Minibinder variants against bacterial methionine aminopeptidase

Target sequence: MVTIKSKREIELMKKAGRIVALAHQEVSKYVKPGVSTLELDTIVEKVIRQNNAIPSFLGYGGFPGSACTSVNEQVVHGIPSKKVILKEGDIIGIDIGAIYKGYHGDSAWSYPVGTISKEAQDLLDVTKQSLFEGLKQAKAGNRLSDISHAIQVYAEAHGYSIVREFVGHGLGKNLHEDPQIPNYGLPHKGILLKAGMTVAIEPMVNIGRKEVKVLSDNWTAVTVDKSLSAHFEHSILITEDDCVIFTTLKEES

Starting minibinder sequence (63 residues): MTHEELAQAMRLFSLNFWFDAAEALRQGKGRRELRRLLDRFFPEASPAEKEEMIEALLEIFRR

Folding the sequences together gives this model.
């Protein structure tokens, strides 16, 4: 059952999203060569807790970090570790979730580590834009797969592939709620989008082939061909017009 | 397909499902909650397939 959020619930989710955005703002200052992914995780946890929120991911299903830190070929769910040291030329996806007064916000962003290759920068730019192409479709009256299709068409037109095993989702009191929102599909299918729905849209795009596998740590997903992967995500509110992004520091227009 | 192979297939098919199932079992939830998750993440699976998936999950997470 897809829920419609009340005005009060939406205000709480705006605050949760803002806290996630604050954590991204702070952690991004430390994404540089020589920093461990555990250090980044510590920064994320600190920001979340200082803003009267709880990390969504810490302890969830046994996950040991407050952030997922996915380096280079790691698609998602990379485990923060003092043994994983960022190097010049890396890219890192950082996924952050926060619970504020019982409501989740969820956002991922992929960052360059120092100066990265043009190939890596193009992947980041295209993956980010594919998210916003999806968001352009995220309004009441459109079908769910209008979002999915817009993401797919944009990313594939640039020669990249879409990860199929991980999808966008509803969120609210639970981290994962209905509906599931694939990053691929034919247009004009799926549920009708309605104002008051709250969802996370999160393309994961590989430079190479779409195939992924999970490492022996049971969390980290990587590309089978070891090619680079990027991940961008916003939590949003569906409205009659444009969507409203929860996971931002910008004021609403 | 063995329960281990089925569990691996479920994990690779949806990591969000895997996280939610692991959390439900960590909280002491059982078959009813696993079925709710399967209905959400695998809506096209038959009732018989979902029951087999539940047995595989319970076996794997029981350890």
């Amino acid at each position: 059952m897809v829920t419609i959020k009340s005005k009060r619930e939406i205000e709480l989710m705006k605050k949760a999203g803002r806290i996630v955005a604050l954590a991204h703002q702070e952690v991004s200052k430390y994404v540089k060569p020589g920093v461990s992914t555990l250090e980044l995780d510590t920064i994320v946890e600190k920001v979340i807790r200082q803003n009267n929120a709880i990390p969504s991911f810490l302890g969830y299903g046994g996950f040991p970090g407050s952030a997922c830190t996915s380096v280079n070929e790691q698609v998602v769910h990379g485990i923060p570790s003092k043994k994983v040291i960022l190097k010049e030329g890396d890219i890192i996806g950082i996924d952050i979730g926060a619970i504020y007064k019982g409501y989740h916000g969820d956002s991922a962003w992929s960052y360059p580590v120092g100066t990265i290759s043009k190939e890596a920068q193009d992947l980041l730019d295209v993956t980010k834009q594919s998210l916003f192409e999806g968001l352009k479709q995220a309004k009441a009256g459109n079908r769910l797969s209008d979002i999915s299709h817009a993401i797919q068409v944009y990313a594939e037109a640039h020669g990249y592939s879409i990860v199929r095993e991980f999808v966008g989702h509803g969120l609210g009191k639970n981290l994962h709620e209905d509906p599931q929102i694939p990053n691929y599909g034919l247009p004009h299918k799926g549920i009708l989008l309605k104002a008051g729905m709250t969802v996370a849209i999160e393309p994961m795009v590989n430079i190479g082939r779409k195939e992924v596998k999970v490492l022996s740590d049971n969390w980290t997903a990587v590309t089978v061909d070891k090619s680079l992967s990027a991940h961008f995500e916003h939590s949003i509110l569906i409205t009659e017009d444009d969507c409203v992004i929860f996971t931002t520091l910008k004021e609403e227009s | 397909m063995t329960h281990e192979e089925l569990a691996q297939a479920m994990r690779l098919f949806s990591l969000n499902f895997w996280f939610d199932a692991a959390e439900a079992l960590r909280q002491g939830k059982g078959r009813r909650e696993l079925r709710r998750l399967l209905d959400r993440f695998f809506p096209e699976a038959s009732p018989a397939e979902k029951e087999e998936m539940i047995e595989a999950l319970l076996e794997i997470f029981r350890r």

The site on the target, a bacterial methionine aminopeptidase, was made mostly of loops. It included the aromatic residues F57, Y60, F63, F166 and W219, the histidines H77 and H176, the glycines G59, G61 and G62, and the polar residues E165, E177, D178, Q180 and N218. All structures here were computer models, and every effect on binding was predicted from the modelled interfaces, not measured.

Each mutant was built on the baseline, the best design up to that point, and compared with it. Substitutions always refer to the binder. The first baseline was the starting design, which could not be placed reliably on the target.

E23W, in helix 2, weakened predicted binding. Neither the glutamate nor the tryptophan version had a dependable pose, so no contacts could explain the difference, and E23 was kept.

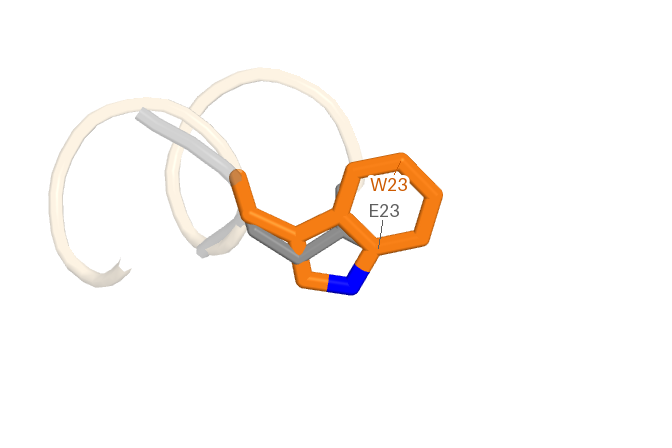
E23W, with the old binder overlaid on the new pose, the old side chain gray and the new one orange; target residues, blue in the close-ups, are too distant to appear here. Dashes in these pictures mark polar contacts in a single prediction; the text follows the consensus of the predictions, so the two can differ.

The double mutant L12V and E23P was also expected to be a weaker binder, and its placement remained uncertain. Proline interrupts helical hydrogen bonding and valine suits a helix less well than leucine, so either helix 2 or helix 1 may have suffered. Both substitutions were dropped.

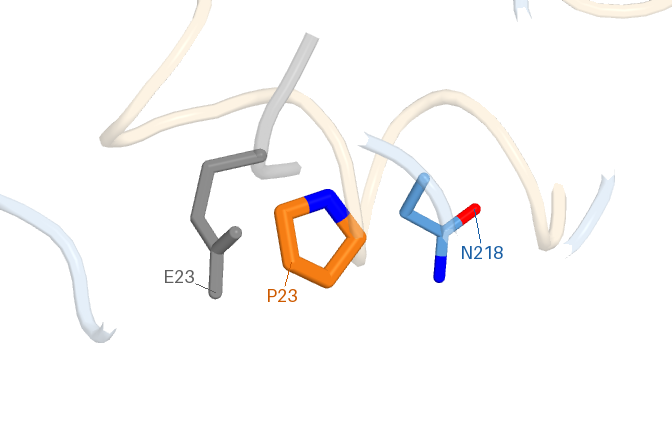
E23P near target N218, with the old binder overlaid on the new pose.

F19W, in helix 2, made predicted binding much stronger. The binder now took a well-defined pose, with W19 nestled among target F57, Y60, F63, H77, H176 and W219 and hydrogen-bonded to the backbone of target Y60. Tryptophan offers a broader ring surface than phenylalanine and adds an NH donor, which probably let it both fill this aromatic pocket and hold one orientation within it. This mutant became the baseline.

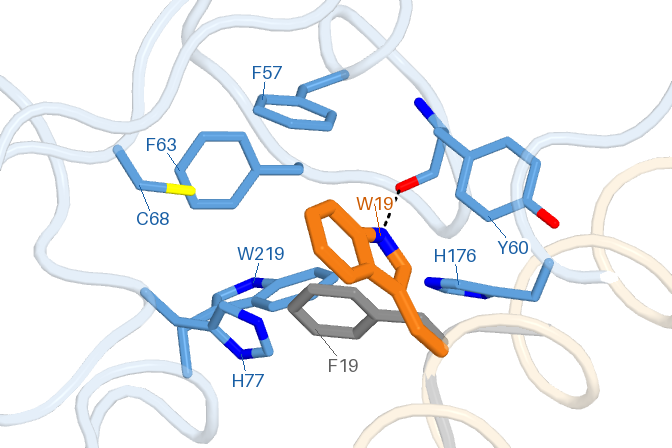
F19W among target F57, Y60, F63, C68, H77, H176 and W219.

With R40K, in helix 3, predicted binding was weaker. Arginine had formed a hydrogen bond to the backbone of target H176, rested against E177 and made a salt bridge with D178. Lysine stayed in touch with the same target residues but lost the salt bridge. Positive charge alone appeared insufficient without the reach and shape of the guanidinium group, and R40 stayed.

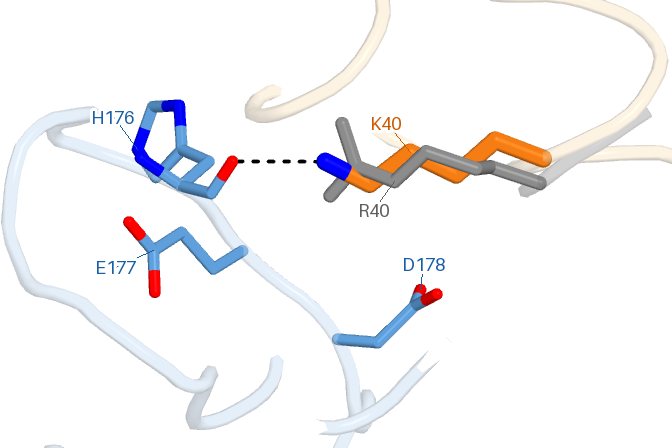
R40K beside target H176, E177 and D178.

S14N and F41Y together gave stronger predicted binding. In the loop before helix 2, serine had grazed target E165 and Q180, and asparagine brushed V167 as well. In helix 3, tyrosine lay against target Q180 just as phenylalanine had. Nearby, binder R40 gained a hydrogen bond to the backbone of target E177 and packing against D178. The pair may have seated the binder more snugly, though neither substitution could be credited alone. Both entered the baseline.

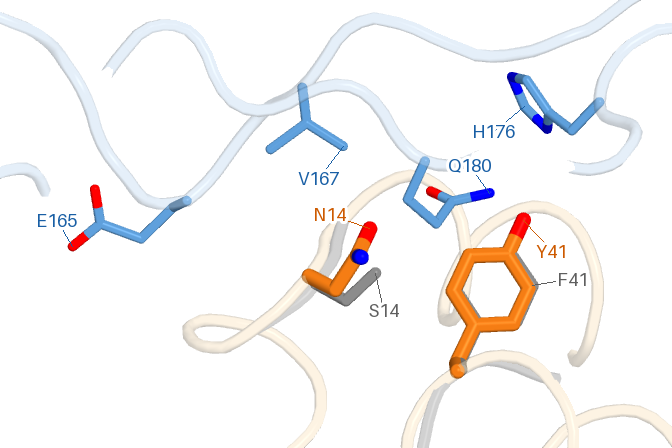
S14N and F41Y with target E165, V167, H176 and Q180.

Predicted binding was much weaker for F13E, at the end of helix 1. Phenylalanine had made only glancing contact with target R164 and E165, yet with glutamate the binder no longer had a reliable pose. So little lost contact could hardly explain the result; repulsion from target E165 was one possible cause. F13 was retained.

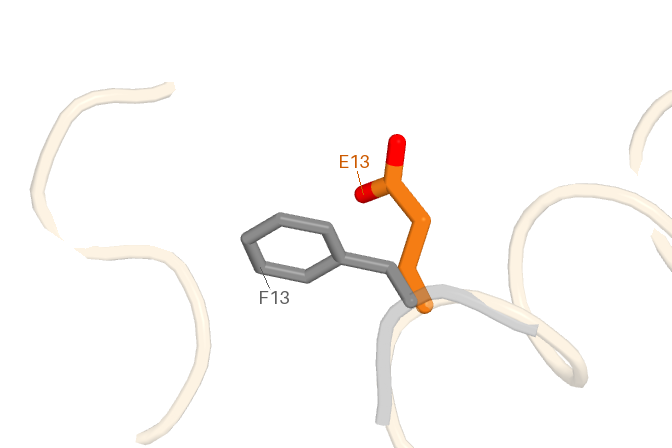
F13E, with no target residue near enough to be drawn.

The D20N mutant was expected to be a far weaker binder and was set aside. From helix 2, aspartate had hydrogen-bonded to target Y60 and H176 while lying against the histidine. With asparagine, the binder's placement became uncertain. Since these side chains are almost the same size, the position probably depended on the carboxylate's charge or its ability to accept hydrogen bonds at both oxygens.

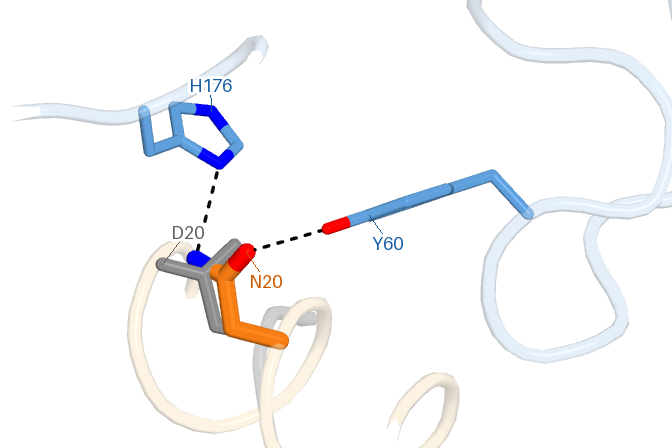
D20N next to target Y60 and H176.

W19H greatly weakened predicted binding. Tryptophan had spanned the aromatic pocket and bonded to the backbone of target Y60, whereas the histidine mutant could not be positioned with confidence. Histidine can also donate a hydrogen bond from its ring, but it is smaller and more polar, suggesting that the size of the indole mattered. The baseline kept W19.

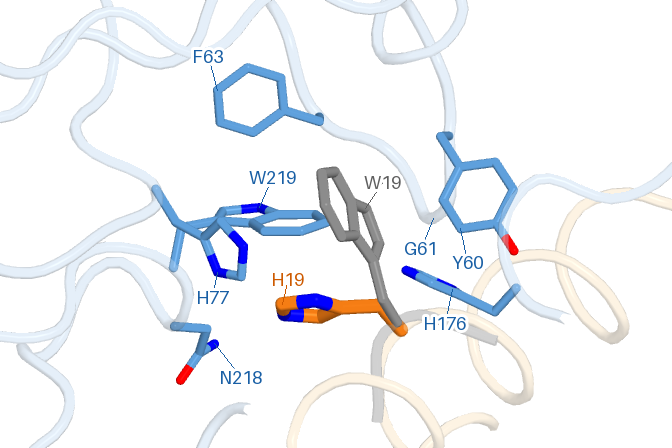
W19H with target Y60, G61, F63, H77, H176, N218 and W219.

R40Y led to weaker predicted binding and was not kept. Tyrosine packed against target D178 and Q180 and hydrogen-bonded to D178 and the Q180 backbone, but gave up arginine's salt bridge and its bonds to the H176 and E177 backbones. Elsewhere, binder L12 gained contact with target V212 and K213, binder R11 left target V214, and W19 reached target C68 while losing its bond to Y60. The new contacts apparently did not repay the loss of a cation at this acidic loop.

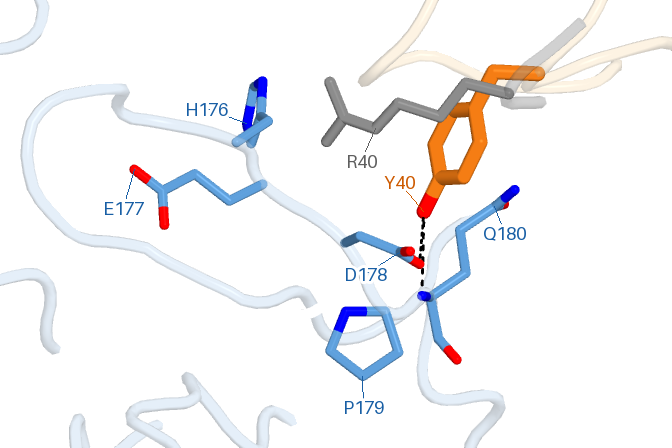
R40Y alongside target H176, E177, D178, P179 and Q180.

Combining W19F with A22R made predicted binding much weaker. In the target pocket, phenylalanine reached only H77 and W219, and the hydrogen bond to Y60 was gone. One helical turn along, arginine kept alanine's contact with target G61, added a hydrogen bond to that backbone and touched target W219. Binder R40 also lost hold of target E177. The underfilled pocket was a plausible cause, given the earlier F19W result, although A22R may have contributed. Neither was carried forward.

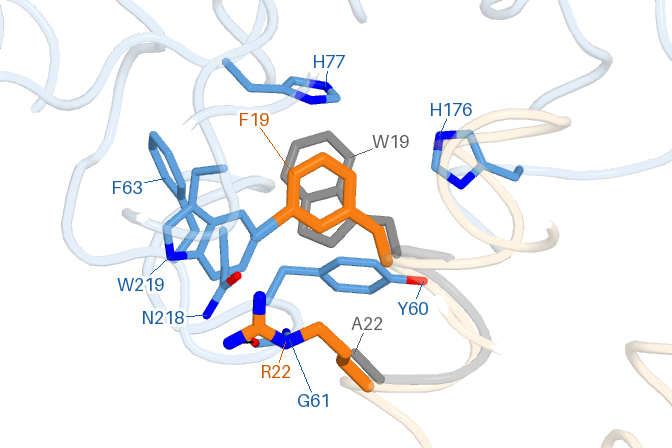
W19F and A22R with target Y60, G61, F63, H77, H176, N218 and W219.

For E23S, predicted binding was weaker. Glutamate had lain along target Y60 and hydrogen-bonded to the backbone of G61; serine preserved only the Y60 contact. Binder R26 traded its hydrogen bond to the target G59 backbone for packing against G61 and G62, and binder R40 lost its contacts with target E177. Serine was probably too short to engage the glycine-rich loop in the same way, and E23 remained.

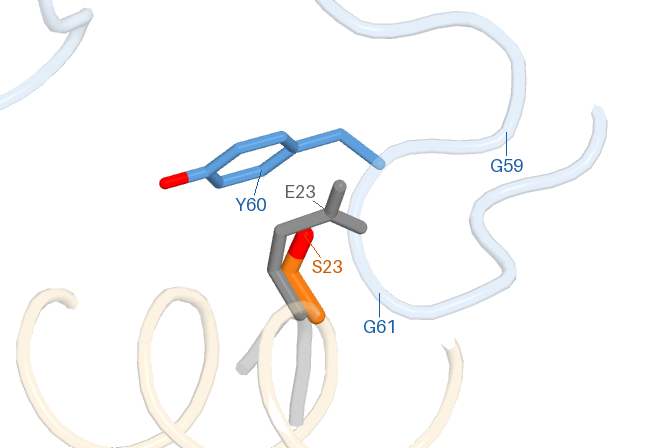
E23S facing target G59, Y60 and G61.

A22Y was expected to give a weaker binder. Alanine and tyrosine both sat against target G61, so the large ring found no additional partner, while binder L12 gained a contact with target K213. These contacts did not explain the decline, though bulk may be awkward so close to the target backbone. Alanine was kept.

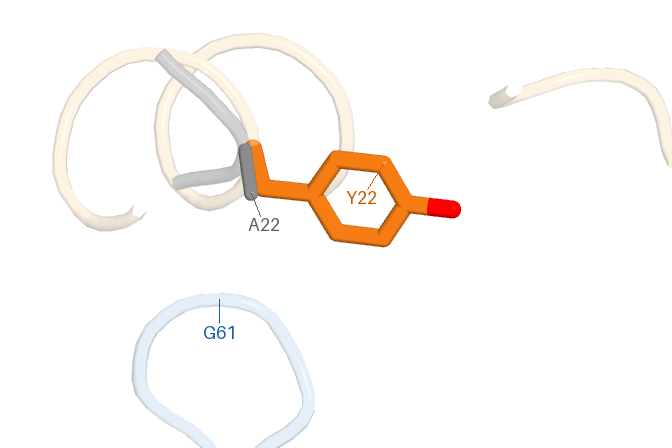
A22Y beside target G61.

The pair R26F and Y41I sharply weakened predicted binding and left the binder without a trustworthy pose. In the baseline, R26 in helix 2 had donated a hydrogen bond to the backbone of target G59, and Y41 had leaned on target Q180. A phenylalanine side chain cannot make that bond, and isoleucine lacks tyrosine's flat face and reach. Either loss could have mattered, and both substitutions were discarded.

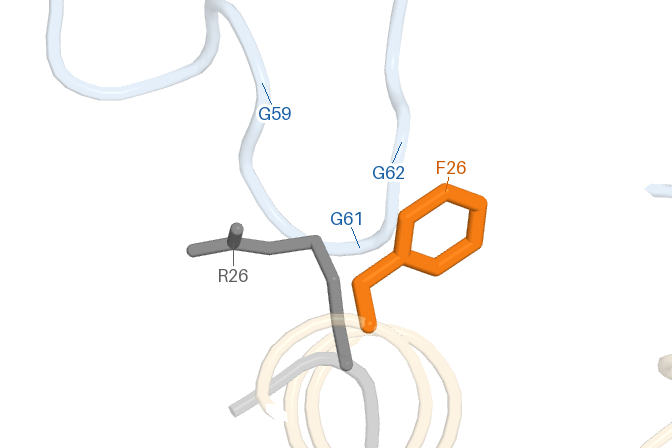
R26F near target G59, G61 and G62.

Weaker predicted binding followed from N14S with A22R. Serine lost asparagine's faint contact with target V167, while arginine again went beyond alanine by bonding to the target G61 backbone and touching W219. The backbone hydrogen bond between binder L15 and target E165 disappeared, as did the bond from binder R40 to the target E177 backbone. These losses may have outweighed the gains, but could not be assigned to one substitution. The baseline stood.

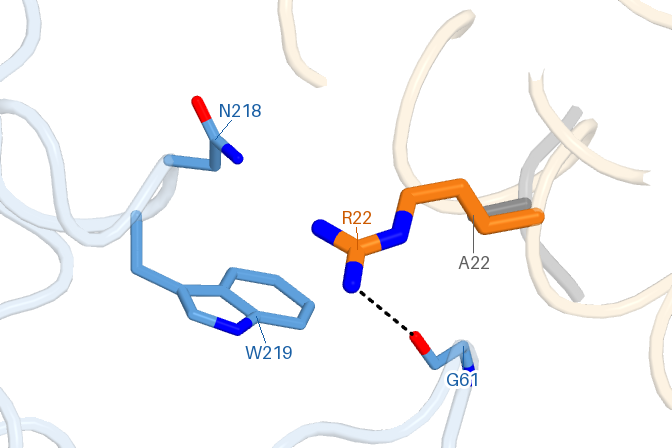
A22R with target G61, N218 and W219.

F13A left predicted binding essentially unchanged. Phenylalanine had skimmed target R164 and E165, and alanine skimmed only E165. Binder L12 picked up target K213, while binder R40 lost its hydrogen bond to target E177. The ring thus seemed dispensable, which suggested that F13E had suffered from the arrival of glutamate. With no gain, F13A was not adopted.

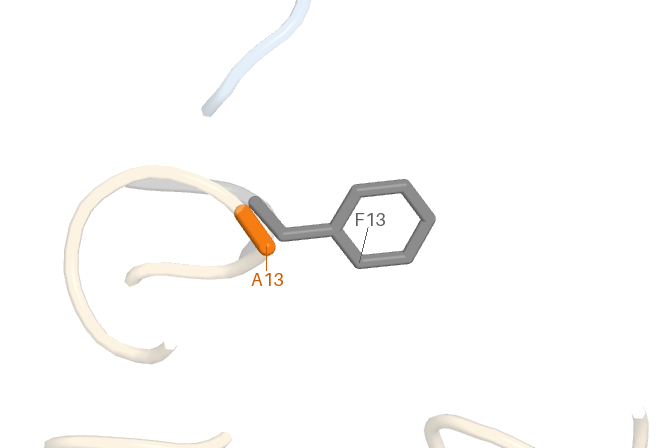
F13A, with no target residue within drawing distance.

The N14T mutant was expected to be a weaker binder. Threonine stayed loosely in touch with target E165 and Q180 but not V167. Binder L15 again lost its backbone hydrogen bond to target E165, and binder R11 came away from target V214. As that bond had vanished in both mutants that replaced N14, asparagine may have helped by shaping the loop for its neighbor. It stayed in the baseline.

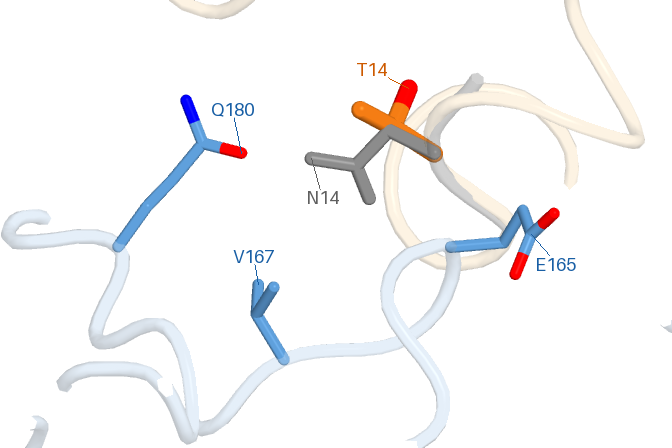
N14T near target E165, V167 and Q180.

I60F, in helix 4, strengthened predicted binding. Isoleucine had made no consistent contact with the target, and phenylalanine only just reached target N218. So light a touch did not readily explain the gain; the larger ring may instead have improved packing within the binder. This mutant became the baseline.

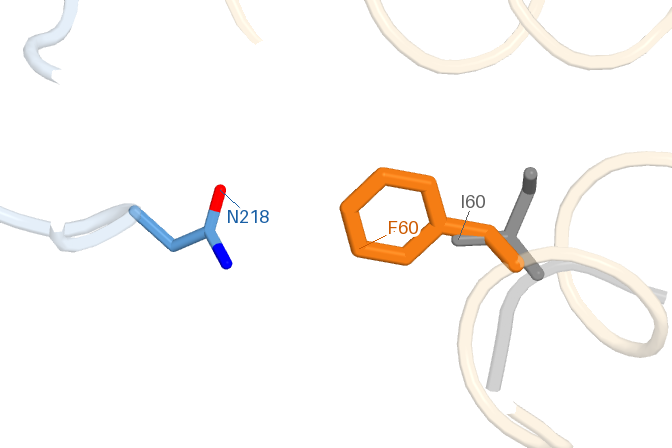
I60F with target N218.

With L15S, at the start of helix 2, predicted binding became weaker. Leucine had packed against target F166 while its backbone hydrogen-bonded to that of target E165. Serine still touched F166, but the backbone bond was lost. Binder N16 also lost its packing against target F166 and W19 its hydrogen bond to target Y60, although binder R11 gained packing against target N218. Leucine's nonpolar bulk and preference for helices probably steadied this stretch, and it was retained.

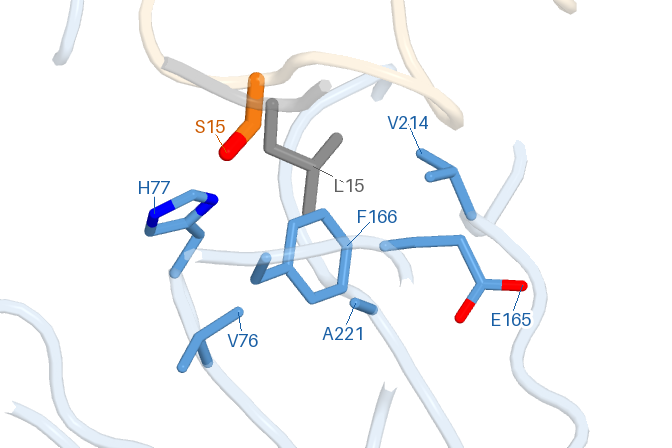
L15S among target V76, H77, E165, F166, V214 and A221.

The best design overall carried S14N, F19W, F41Y and I60F. It had a confidently modelled interface and was expected to be a much stronger binder than the starting design.

Final sequence: MTHEELAQAMRLFNLNFWWDAAEALRQGKGRRELRRLLDRYFPEASPAEKEEMIEALLEFFRR

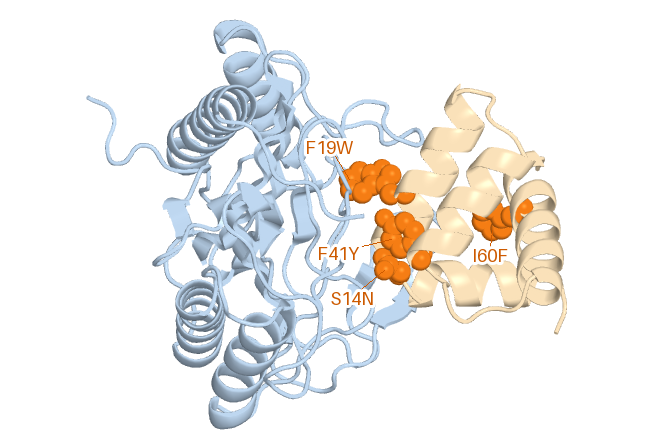
The whole final complex, with the target pale blue, the binder pale orange and the side chains that differ from the start shown as orange spheres.

For this target, the predictions favored an interface centered on binder helix 2, with tryptophan at 19 to fill the aromatic pocket and aspartate at 20 to hydrogen-bond to target Y60 and H176. Facing the target's glycine-rich loop, they favored a small alanine at 22 and glutamate at 23, accompanied by an arginine at 26 that bonded to the backbone. In helix 3, arginine at 40 best suited the acidic target loop around D178, with Y41 beside it against target Q180.

Around the start of helix 2, the preferred residues were leucine at 15, against target F166, and asparagine at 14, which hydrogen-bonded to target Q180 in the final model. Binder N16 bonded to target H176 and the V167 backbone, binder R11 met target V214 and N218, and binder L12 lay against target E165, though none of these was varied alone. Phenylalanine was favored over isoleucine at binder position 60, on the fringe of the interface.

The predictions argued against smaller rings at 19, a neutral amide at 20, glutamate at 13, bulk at 22, serine at 15 or 23, threonine at 14, lysine or tyrosine at 40, and nonpolar replacements at 26 and 41 together. New local contacts generally did not improve predicted binding when they came at the cost of existing hydrogen bonds to the target backbone.